Fitting an antibody to the strands of a MORN repeat protein

A surface made of strands poses an awkward chemical problem. Greasy side chains sit beside hydroxyls and charges, so a binder must cover the former without leaving the latter short of partners. The target here was such a surface, on a MORN repeat-containing protein from Moraxella bovoculi, and the binder was an antibody Fv with chains VH and VL.

The target sequence, possibly one domain of the protein: MLAGAVHAKELPERFNELIRTDEGCYLNNSFPKPKETASWTGGCVDGWADGFGVMRWHSDGVLTETYVGEYKKGRINGVGQYTW

The starting design: VH: EVQLQQSGPELVQPGASVKISCKTSGYTITYLAIHWVKQSHGKSLEWIGGIKSDTDETSYKQSFKDKATLTVDKSSSTAYMELNSLTSEDSAVYYCATTNREYWGQGTLVTVSA VL: DILLTQSPAILSVSPGERVSFSCRASQSIIILLHWFQQRINGSPRLLIEYATLSASGIPSRFSGSGSGTDFTLTINSVESEDIADYYCQQVSTDTSTFGSGTKLEIK

Structure prediction before any mutation:
């Protein structure tokens, strides 16, 4: 089991915000920060982040968090790893 | 623009402790992880550990677990590393760096007198 | 422990030449690898994260490639300011390690 991995279950929907990545894909942003942007290297299916890739979050231009793994319909799906 | 300013050089005797500071400006330290890296003269970089500023969660390389202690003071936007029981093998430049090592401090030279 | 082997130890090239740095991991780390530049008397500088992603402000002449165990940093046209040591770092779960570095010299 990877440290920080999130399996096929969706994250709790407490602060769900729709955010558009720099590449134009949408995702459900469960943990918003001030002036937050996202970039995504994976696929974009029907407008949603999808497939394997690297999701990077910046707050006010500063990198705060990265996820490496799979997304499905704009949500984390399957095996992946947060890094900090 | 994030900047990390480290405390100045230290000349210390064997057996002593040293506490190196790393002050963050240009962004709140709260949303950052602060990592510490050792570089002995003429050698590669060696990761010591990291601390998440918002939770104080720490992770250490096993060889440094009894050597280094990482803390963060969010009110002063300053991270600290304390090195204990110093020996000549601890003489090195020590760097702090932010999440994914995006920004780096200027380094702090620690010299343990032989 | 994951060992990162960088080769060669020294690269010597002329200005304008293309140069590639090799980093090989002792087991698969997927894409969990970063590249750093360190000029003489300078702090390390993040160049590439997650094997291929340029860090902010990095000149386009720097690029990264690879996955699994074999990774490459490439400078497509070397400039004199690129004289430095270059390091890879793996960031897989539990342990982070750096390679031993490759020194870039300009003839």
């Amino acid at each position: 089991m990877l440290a920080g991995a999130v399996h096929a279950k969706e994250l709790p929907e407490r602060f769900n915000e729709l955010i558009r990545t720099d590449e134009g894909c949408y995702l459900n942003n469960s943990f918003p920060k001030p002036k937050e942007t996202a970039s995504w290297t994976g696929g974009c299916v029907d407008g949603w982040a999808d497939g394997f890739g690297v999701m990077r979050w910046h707050s006010d231009g500063v990198l705060t968090e990265t996820y490496v793994g799979e997304y499905k319909k704009g949500r984390i799906n399957g095996v992946g790893q947060y890094t900090w | 623009e994030v900047q990390l300013q480290q405390s100045g050089p230290e000349l210390v005797q064997p057996g002593a402790s040293v506490k190196i500071s790393c002050k963050t400006s240009g962004y709140t330290i709260t949303y950052l992880a602060i990592h510490w890296v050792k570089q002995s003269h003429g050698k590669s970089l060696e990761w010591i550990g990291g601390i998440k500023s918002d939770t104080d969660e720490t992770s250490y390389k096993q060889s440094f677990k009894d050597k280094a202690t990482l803390t963060v003071d969010k009110s002063s936007s300053t991270a600290y590393m304390e090195l204990n029981s110093l020996t000549s093998e601890d003489s090195a430049v020590y760097y702090c760096a932010t999440t994914n090592r995006e920004y780096w401090g200027q380094g702090t030279l620690v010299t343990v007198s032989a | 422990d994951i060992l990162l082997t960088q080769s060669p130890a020294i690269l010597s090239v002329s200005p304008g030449e293309r140069v590639s740095f090799s980093c090989r991991a002792s087991q698969s780390i997927i894409i969990l690898l970063h590249w750093f530049q360190q000029r003489i008397n300078g702090s390390p500088r993040l160049l590439i994260e997650y094997a291929t992603l340029s860090a902010s402000g990095i000149p386009s002449r720097f690029s990264g490639s690879g996955s699994g165990t074999d990774f490459t940093l490439t400078i497509n046209s070397v400039e004199s300011e690129d004289i430095a040591d270059y390091y890879c770092q793996q960031v897989s779960t539990d342990t982070s390690t750096f390679g031993s570095g490759t020194k870039l010299e300009i003839k």

Residues are numbered sequentially along each chain, and those without a VH or VL label belong to the target. Every structure and binding outcome below was computed, not measured. At each step, a script edited the working design, meaning the best so far, and the variant was compared with it.

Step 1. In the variant with VH Lys52Arg and VL Leu53Ile, the binder's predicted hold on the target was weaker. VH Lys52, in CDR-H2, had rested on Trp84, and VL Leu53, in CDR-L2, on Thr41, Val54 and Arg56. Both edits conserved chemistry while changing shape, but no reliable pose emerged to show which mattered.

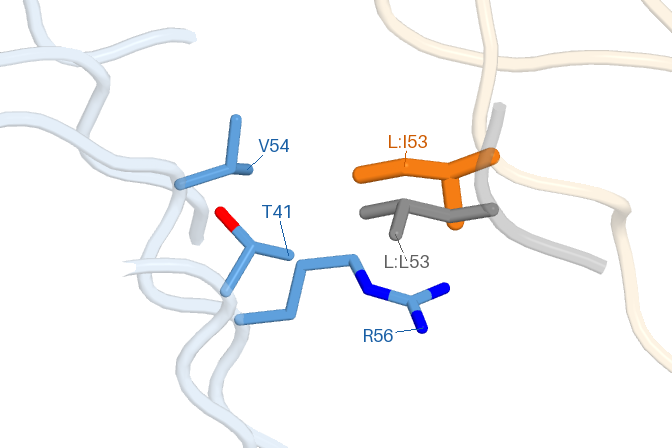
VL Leu53Ile beside Thr41, Val54 and Arg56, with the old side chain gray, the new one orange and target residues blue. In every panel, a dashed line is a polar contact in that particular model; only those that persist from model to model count as bonds in the text.

Step 2. VH Tyr27Ile with VL Leu53Ala probably left the binder binding less tightly, going by the prediction. VH Tyr27, in CDR-H1, had hydrogen-bonded to target Ser59 and lain against it, Asp60, Val62 and Thr64. The variant could not be placed with confidence, though both smaller side chains would presumably cover less surface.

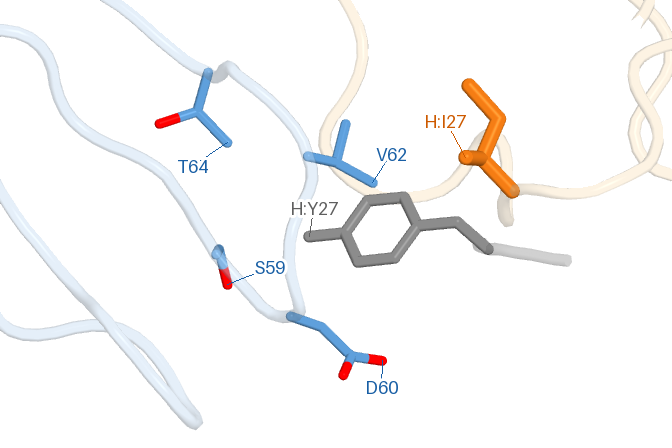
VH Tyr27Ile with target Ser59, Asp60, Val62 and Thr64.

Step 3. Our model suggested that VH Tyr31Phe with VH Thr99Ser hindered recognition of the target. VH Tyr31 had leaned on Lys33 and Pro34, and VH Thr99, in CDR-H3, on Thr64 and Trp84. Only a hydroxyl and a methyl were removed, yet the pose became too uncertain to interpret.

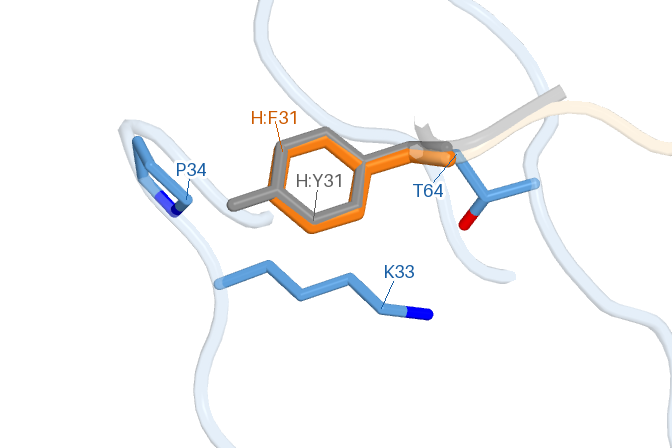
VH Tyr31Phe near Lys33, Pro34 and Thr64.

Step 4. With VH Lys52Ser and VH Ser59Leu, the predicted hold was weaker. Both original CDR-H2 residues had touched Trp84. Shortening one and enlarging the other may have spoiled the fit around its ring, although there was no dependable structure to check.

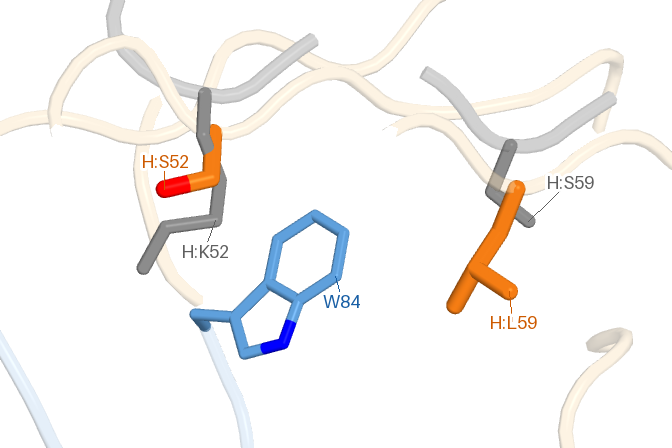
VH Lys52Ser and VH Ser59Leu around Trp84.

Step 5. VH Tyr27Phe with VL Leu32Gly left the binder, as modelled, binding about as tightly. VH Phe27 stayed against target Ser59, Val62 and Thr64, but lost the hydrogen bond and the Asp60 contact. In CDR-L1, glycine gave up the leucine's contact with Val68. A new hydrogen bond from VH Asn100 to Thr83 may have compensated. Neither edit was kept.

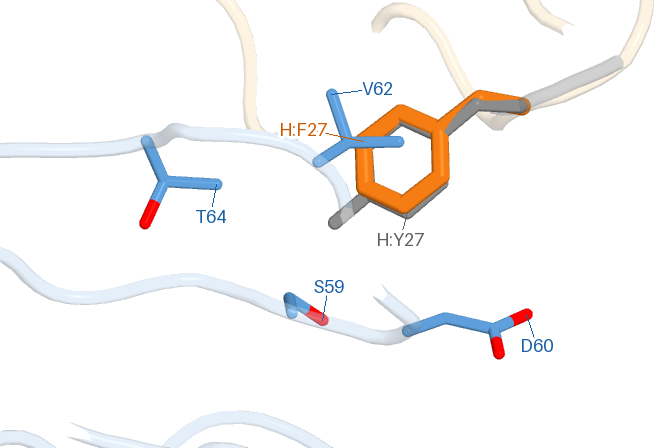
VH Tyr27Phe alongside target Ser59, Asp60, Val62 and Thr64.

Step 6. The model suggested that VH Asp54Ser with VH Glu102Pro hindered recognition. VH Asp54 had made no lasting contact, whereas VH Glu102, in CDR-H3, had hydrogen-bonded to the backbone of Leu63. Proline has no polar side chain and constrains a loop, making it a plausible suspect, but the variant's placement was unresolved.

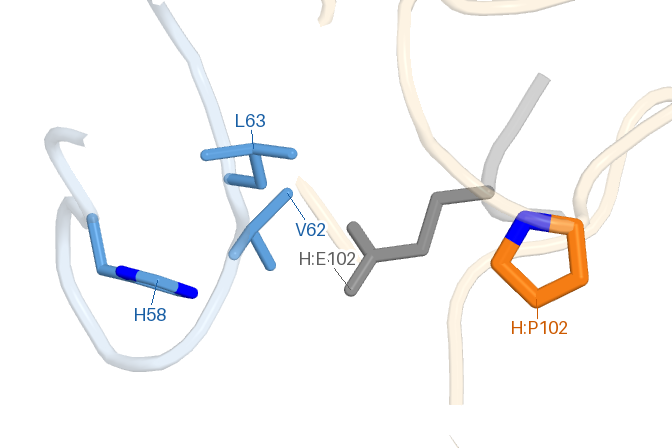
VH Glu102Pro near His58, Val62 and Leu63.

Step 7. In the VH Tyr27Arg and VL Glu49Leu variant, the computed hold was weaker. These edits removed the ring lying over Val62 and the framework carboxylate that formed a salt bridge with Arg56. Leucine cannot balance that positive charge, though without a trustworthy pose the cause remained open.

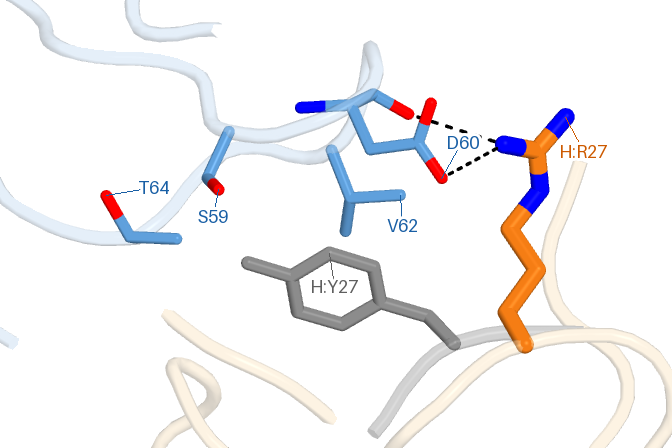
VH Tyr27Arg with target Ser59, Asp60, Val62 and Thr64.

Step 8. VH Ser59Asn with VL Leu53Asp was predicted to leave binding roughly as tight. The asparagine still touched Trp84, while the aspartate traded contacts with Thr41 and Val54 for a salt bridge to Arg56. Charge pairing may have offset lost packing, amid other shifts that included VH Glu102 releasing Leu63. The starting sequence remained the working design.

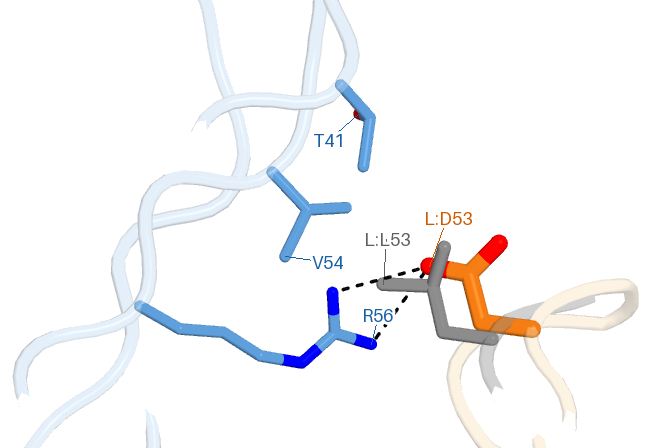
VL Leu53Asp beside Thr41, Val54 and Arg56.

Step 9. Our model suggested that VL Ile30Phe with VL Leu32Phe enhanced recognition. VL Ile30 had only grazed Phe52, but its replacement settled against that ring. VL Phe32 kept the Val68 contact and also reached Gln81 and Thr83. Broad aromatic side chains seemed to suit this part of the strands, although their separate contributions were unknown. Both edits entered the working design.

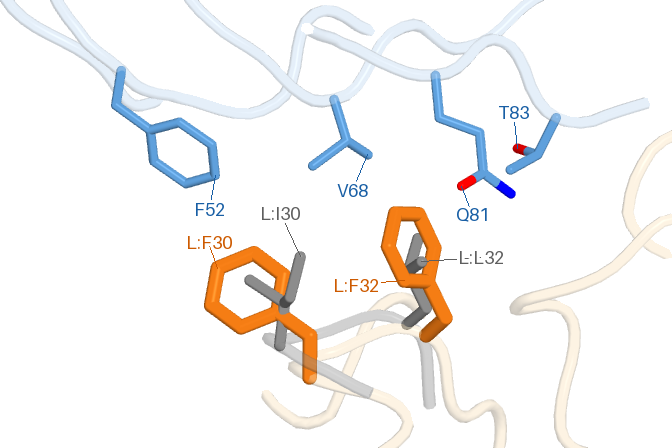
VL Ile30Phe and VL Leu32Phe with Phe52, Val68, Gln81 and Thr83.

Step 10. With VH Tyr27Trp and VL Tyr50Phe, the predicted hold was weaker. The tryptophan hydrogen-bonded to the backbone of target Ser59 but no longer touched Thr64. VL Phe50, in CDR-L2, still covered Val54, Thr66, Val68 and Thr83, but lacked the hydroxyl that had bonded to Thr83. These losses apparently outweighed a new bond from VH Thr99 to the Thr64 backbone.

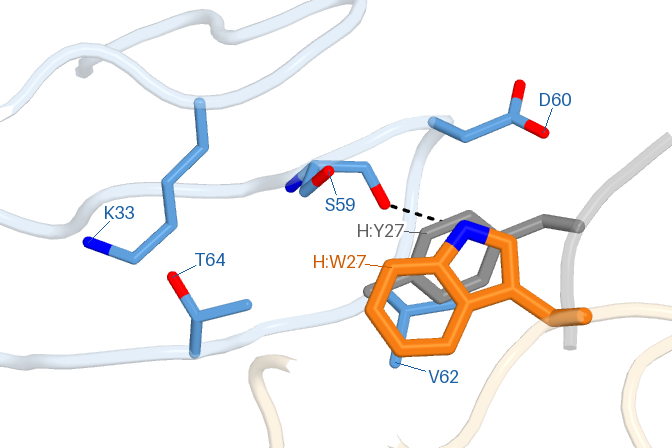
VH Tyr27Trp among target Lys33, Ser59, Asp60, Val62 and Thr64.

Step 11. VH Ile51Ser with VL Ser96Ala left the binder binding far more tightly in the prediction. Their own contacts hardly explained it: VH position 51 only brushed Trp84 before and after, and VL position 96, in CDR-L3, went from no stable contact to skimming Met1. Elsewhere, VH Lys52 gained a salt bridge with Glu65, VH Glu57 met Trp84, and VH Thr99 bonded to the Thr64 backbone. VH Tyr27 left Thr64, while VH Asn100 and VH Arg101 lost hydrogen bonds to Thr66 and Trp84, respectively. The edits may have let the loops settle differently, and both were carried forward.

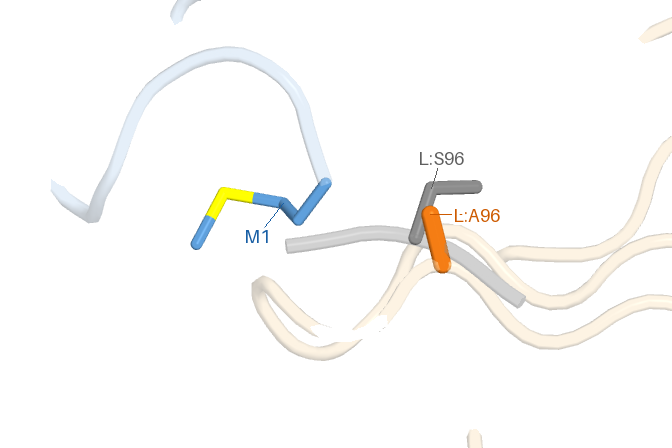
VL Ser96Ala near Met1, with the old binder laid onto the new pose.

Step 12. The model suggested that VH Ser59Pro with VL Leu53Tyr greatly hindered recognition. Proline touched Leu2 as well as Trp84, but tyrosine lost the leucine's contact with Arg56. VH Thr99 and VH Glu102 lost their bonds to the target backbone, and VH Tyr103 left Val62. New hydrogen bonds from VH Asn100 and VH Arg101 apparently could not compensate.

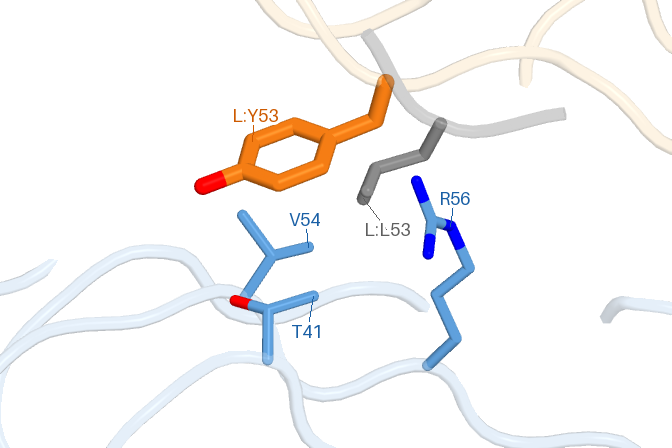
VL Leu53Tyr beside Thr41, Val54 and Arg56.

Step 13. In the variant with VL Leu53Tyr and VL Thr93Phe, the modelled hold was far weaker. VL Leu53 had spanned Thr41, Val54 and Arg56, and VL Thr93, in CDR-L3, had made a backbone-to-backbone hydrogen bond with Met1. No convincing pose was found. A second setback with VL Tyr53 hinted that the ring fitted poorly, though it was never tested alone.

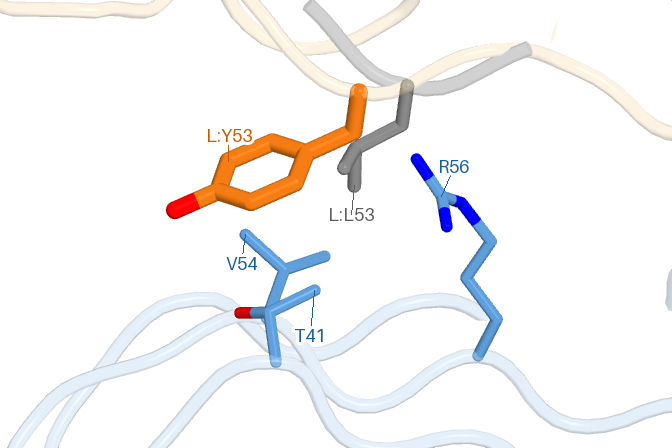
VL Leu53Tyr with Thr41, Val54 and Arg56.

Step 14. VH Tyr31Glu with VH Thr99Gly was predicted to leave binding much looser. Glutamate replaced the ring against Lys33 and Pro34, while glycine removed a side chain nestled among Leu63, Thr64 and Trp84. The binding geometry was uncertain, but any attraction to Lys33 seemingly failed to repay the lost surface.

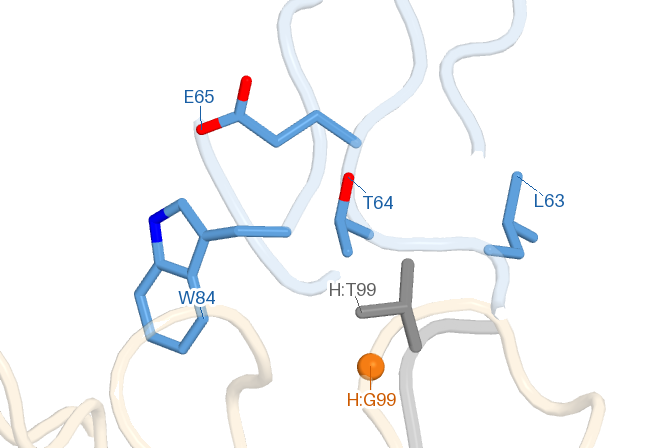
VH Thr99Gly near Leu63, Thr64, Glu65 and Trp84, with the variant laid onto the earlier design's pose.

Step 15. Our model suggested that VH Thr99Tyr with VL Phe32Lys severely hindered recognition. Tyrosine may have crowded the space where threonine bonded to the Thr64 backbone, and lysine put a charge where a ring had covered Val68 and Gln81. No credible pose was available to test either idea.

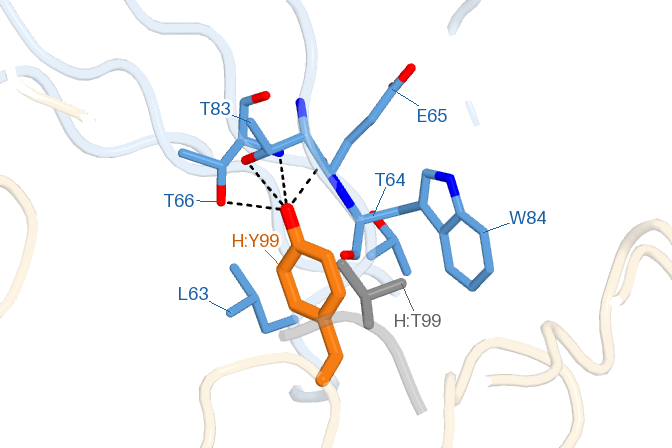
VH Thr99Tyr among Leu63, Thr64, Glu65, Thr66, Thr83 and Trp84.

Step 16. With VH Glu57Asp and VL Phe30Tyr, the computed hold was far weaker. The tyrosine still lay on Phe52, but the shorter aspartate, in CDR-H2, scarcely reached Trp84. The Glu65 salt bridge, the Thr64 backbone bond and VH Tyr103's contact with Val62 also disappeared, despite gains by VH Tyr27 and VL Tyr50. Side-chain reach may have mattered even with charge conserved.

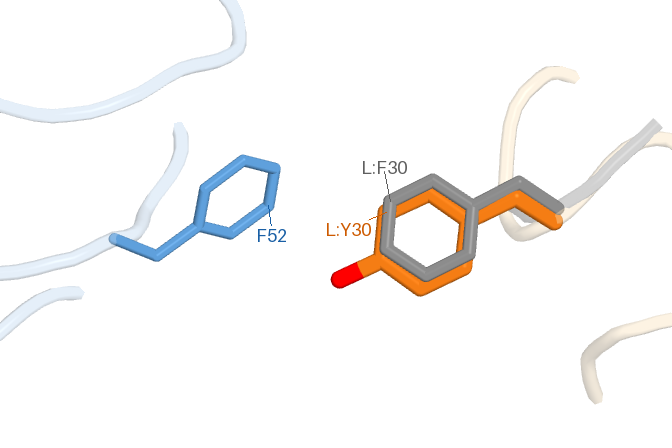
VL Phe30Tyr next to Phe52.

Step 17. VH Arg101Leu with VL Leu53Ile probably left the binder binding less tightly, according to the model. In CDR-H3, leucine pressed against Leu2, which arginine had merely grazed, while VL Ile53 kept Thr41 and Val54 but lost Arg56. VH Asn100 gained hydrogen bonds, but the contacts with Glu65, Trp84 and the Thr64 backbone acquired in step 11 vanished, which may explain the decline.

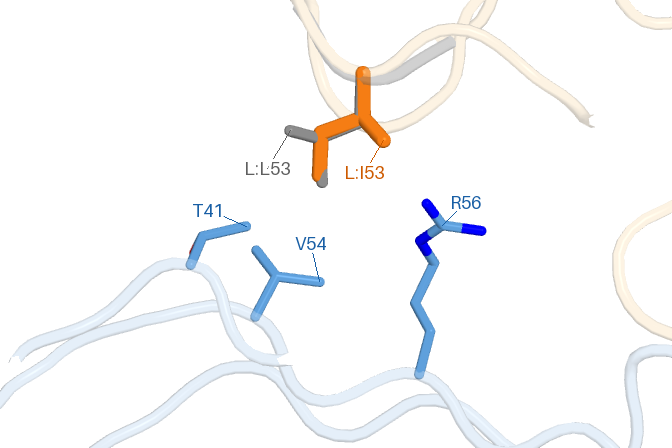
VL Leu53Ile near Thr41, Val54 and Arg56.

The best design overall came from step 11 and carried VH Ile51Ser, VL Ile30Phe, VL Leu32Phe and VL Ser96Ala. Its predicted binding was far stronger than the starting design's, with moderate confidence in the modelled interface.

The final design: VH: EVQLQQSGPELVQPGASVKISCKTSGYTITYLAIHWVKQSHGKSLEWIGGSKSDTDETSYKQSFKDKATLTVDKSSSTAYMELNSLTSEDSAVYYCATTNREYWGQGTLVTVSA VL: DILLTQSPAILSVSPGERVSFSCRASQSIFIFLHWFQQRINGSPRLLIEYATLSASGIPSRFSGSGSGTDFTLTINSVESEDIADYYCQQVSTDTATFGSGTKLEIK

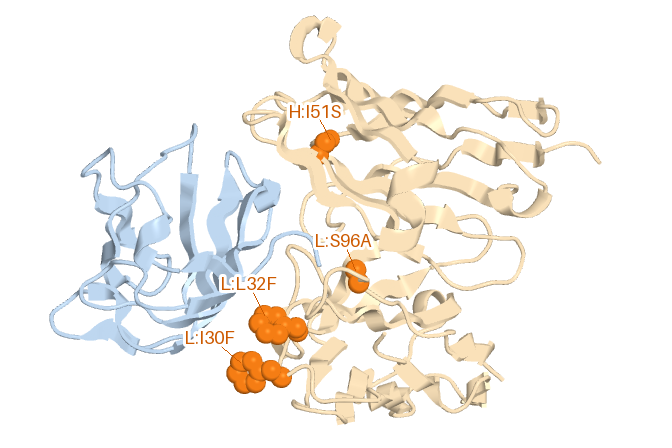
The whole final complex, with the target pale blue, the binder pale orange and side chains that differ from the start as orange spheres.

What did this target want? Since edits came in pairs, the lessons for single positions are inferences. On the VL side, the predictions favored phenylalanines at 30 and 32 to cover Phe52, Val68 and Gln81, tyrosine at 50 over Val54, Thr66 and Val68, and glutamate at 49 to pair with Arg56. Leucine suited VL 53, with aspartate apparently tolerated.

On the VH side, they favored aromatic rings at 27 and 31, a compact threonine at 99 and glutamate at 102 to engage the backbone at Thr64 and Leu63, and long side chains at Lys52 and Glu57 around Trp84, with the lysine also reaching Glu65. Small residues at VH 51 and VL 96 were favored together, perhaps indirectly.

The predictions argued against resizing VH Thr99, putting tyrosine or isoleucine at VL 53, removing the acidic partner of Arg56, and introducing proline at VH 59 or 102. They favored covering more of the strands while preserving the fit around Trp84 and the bonds to the target's backbone.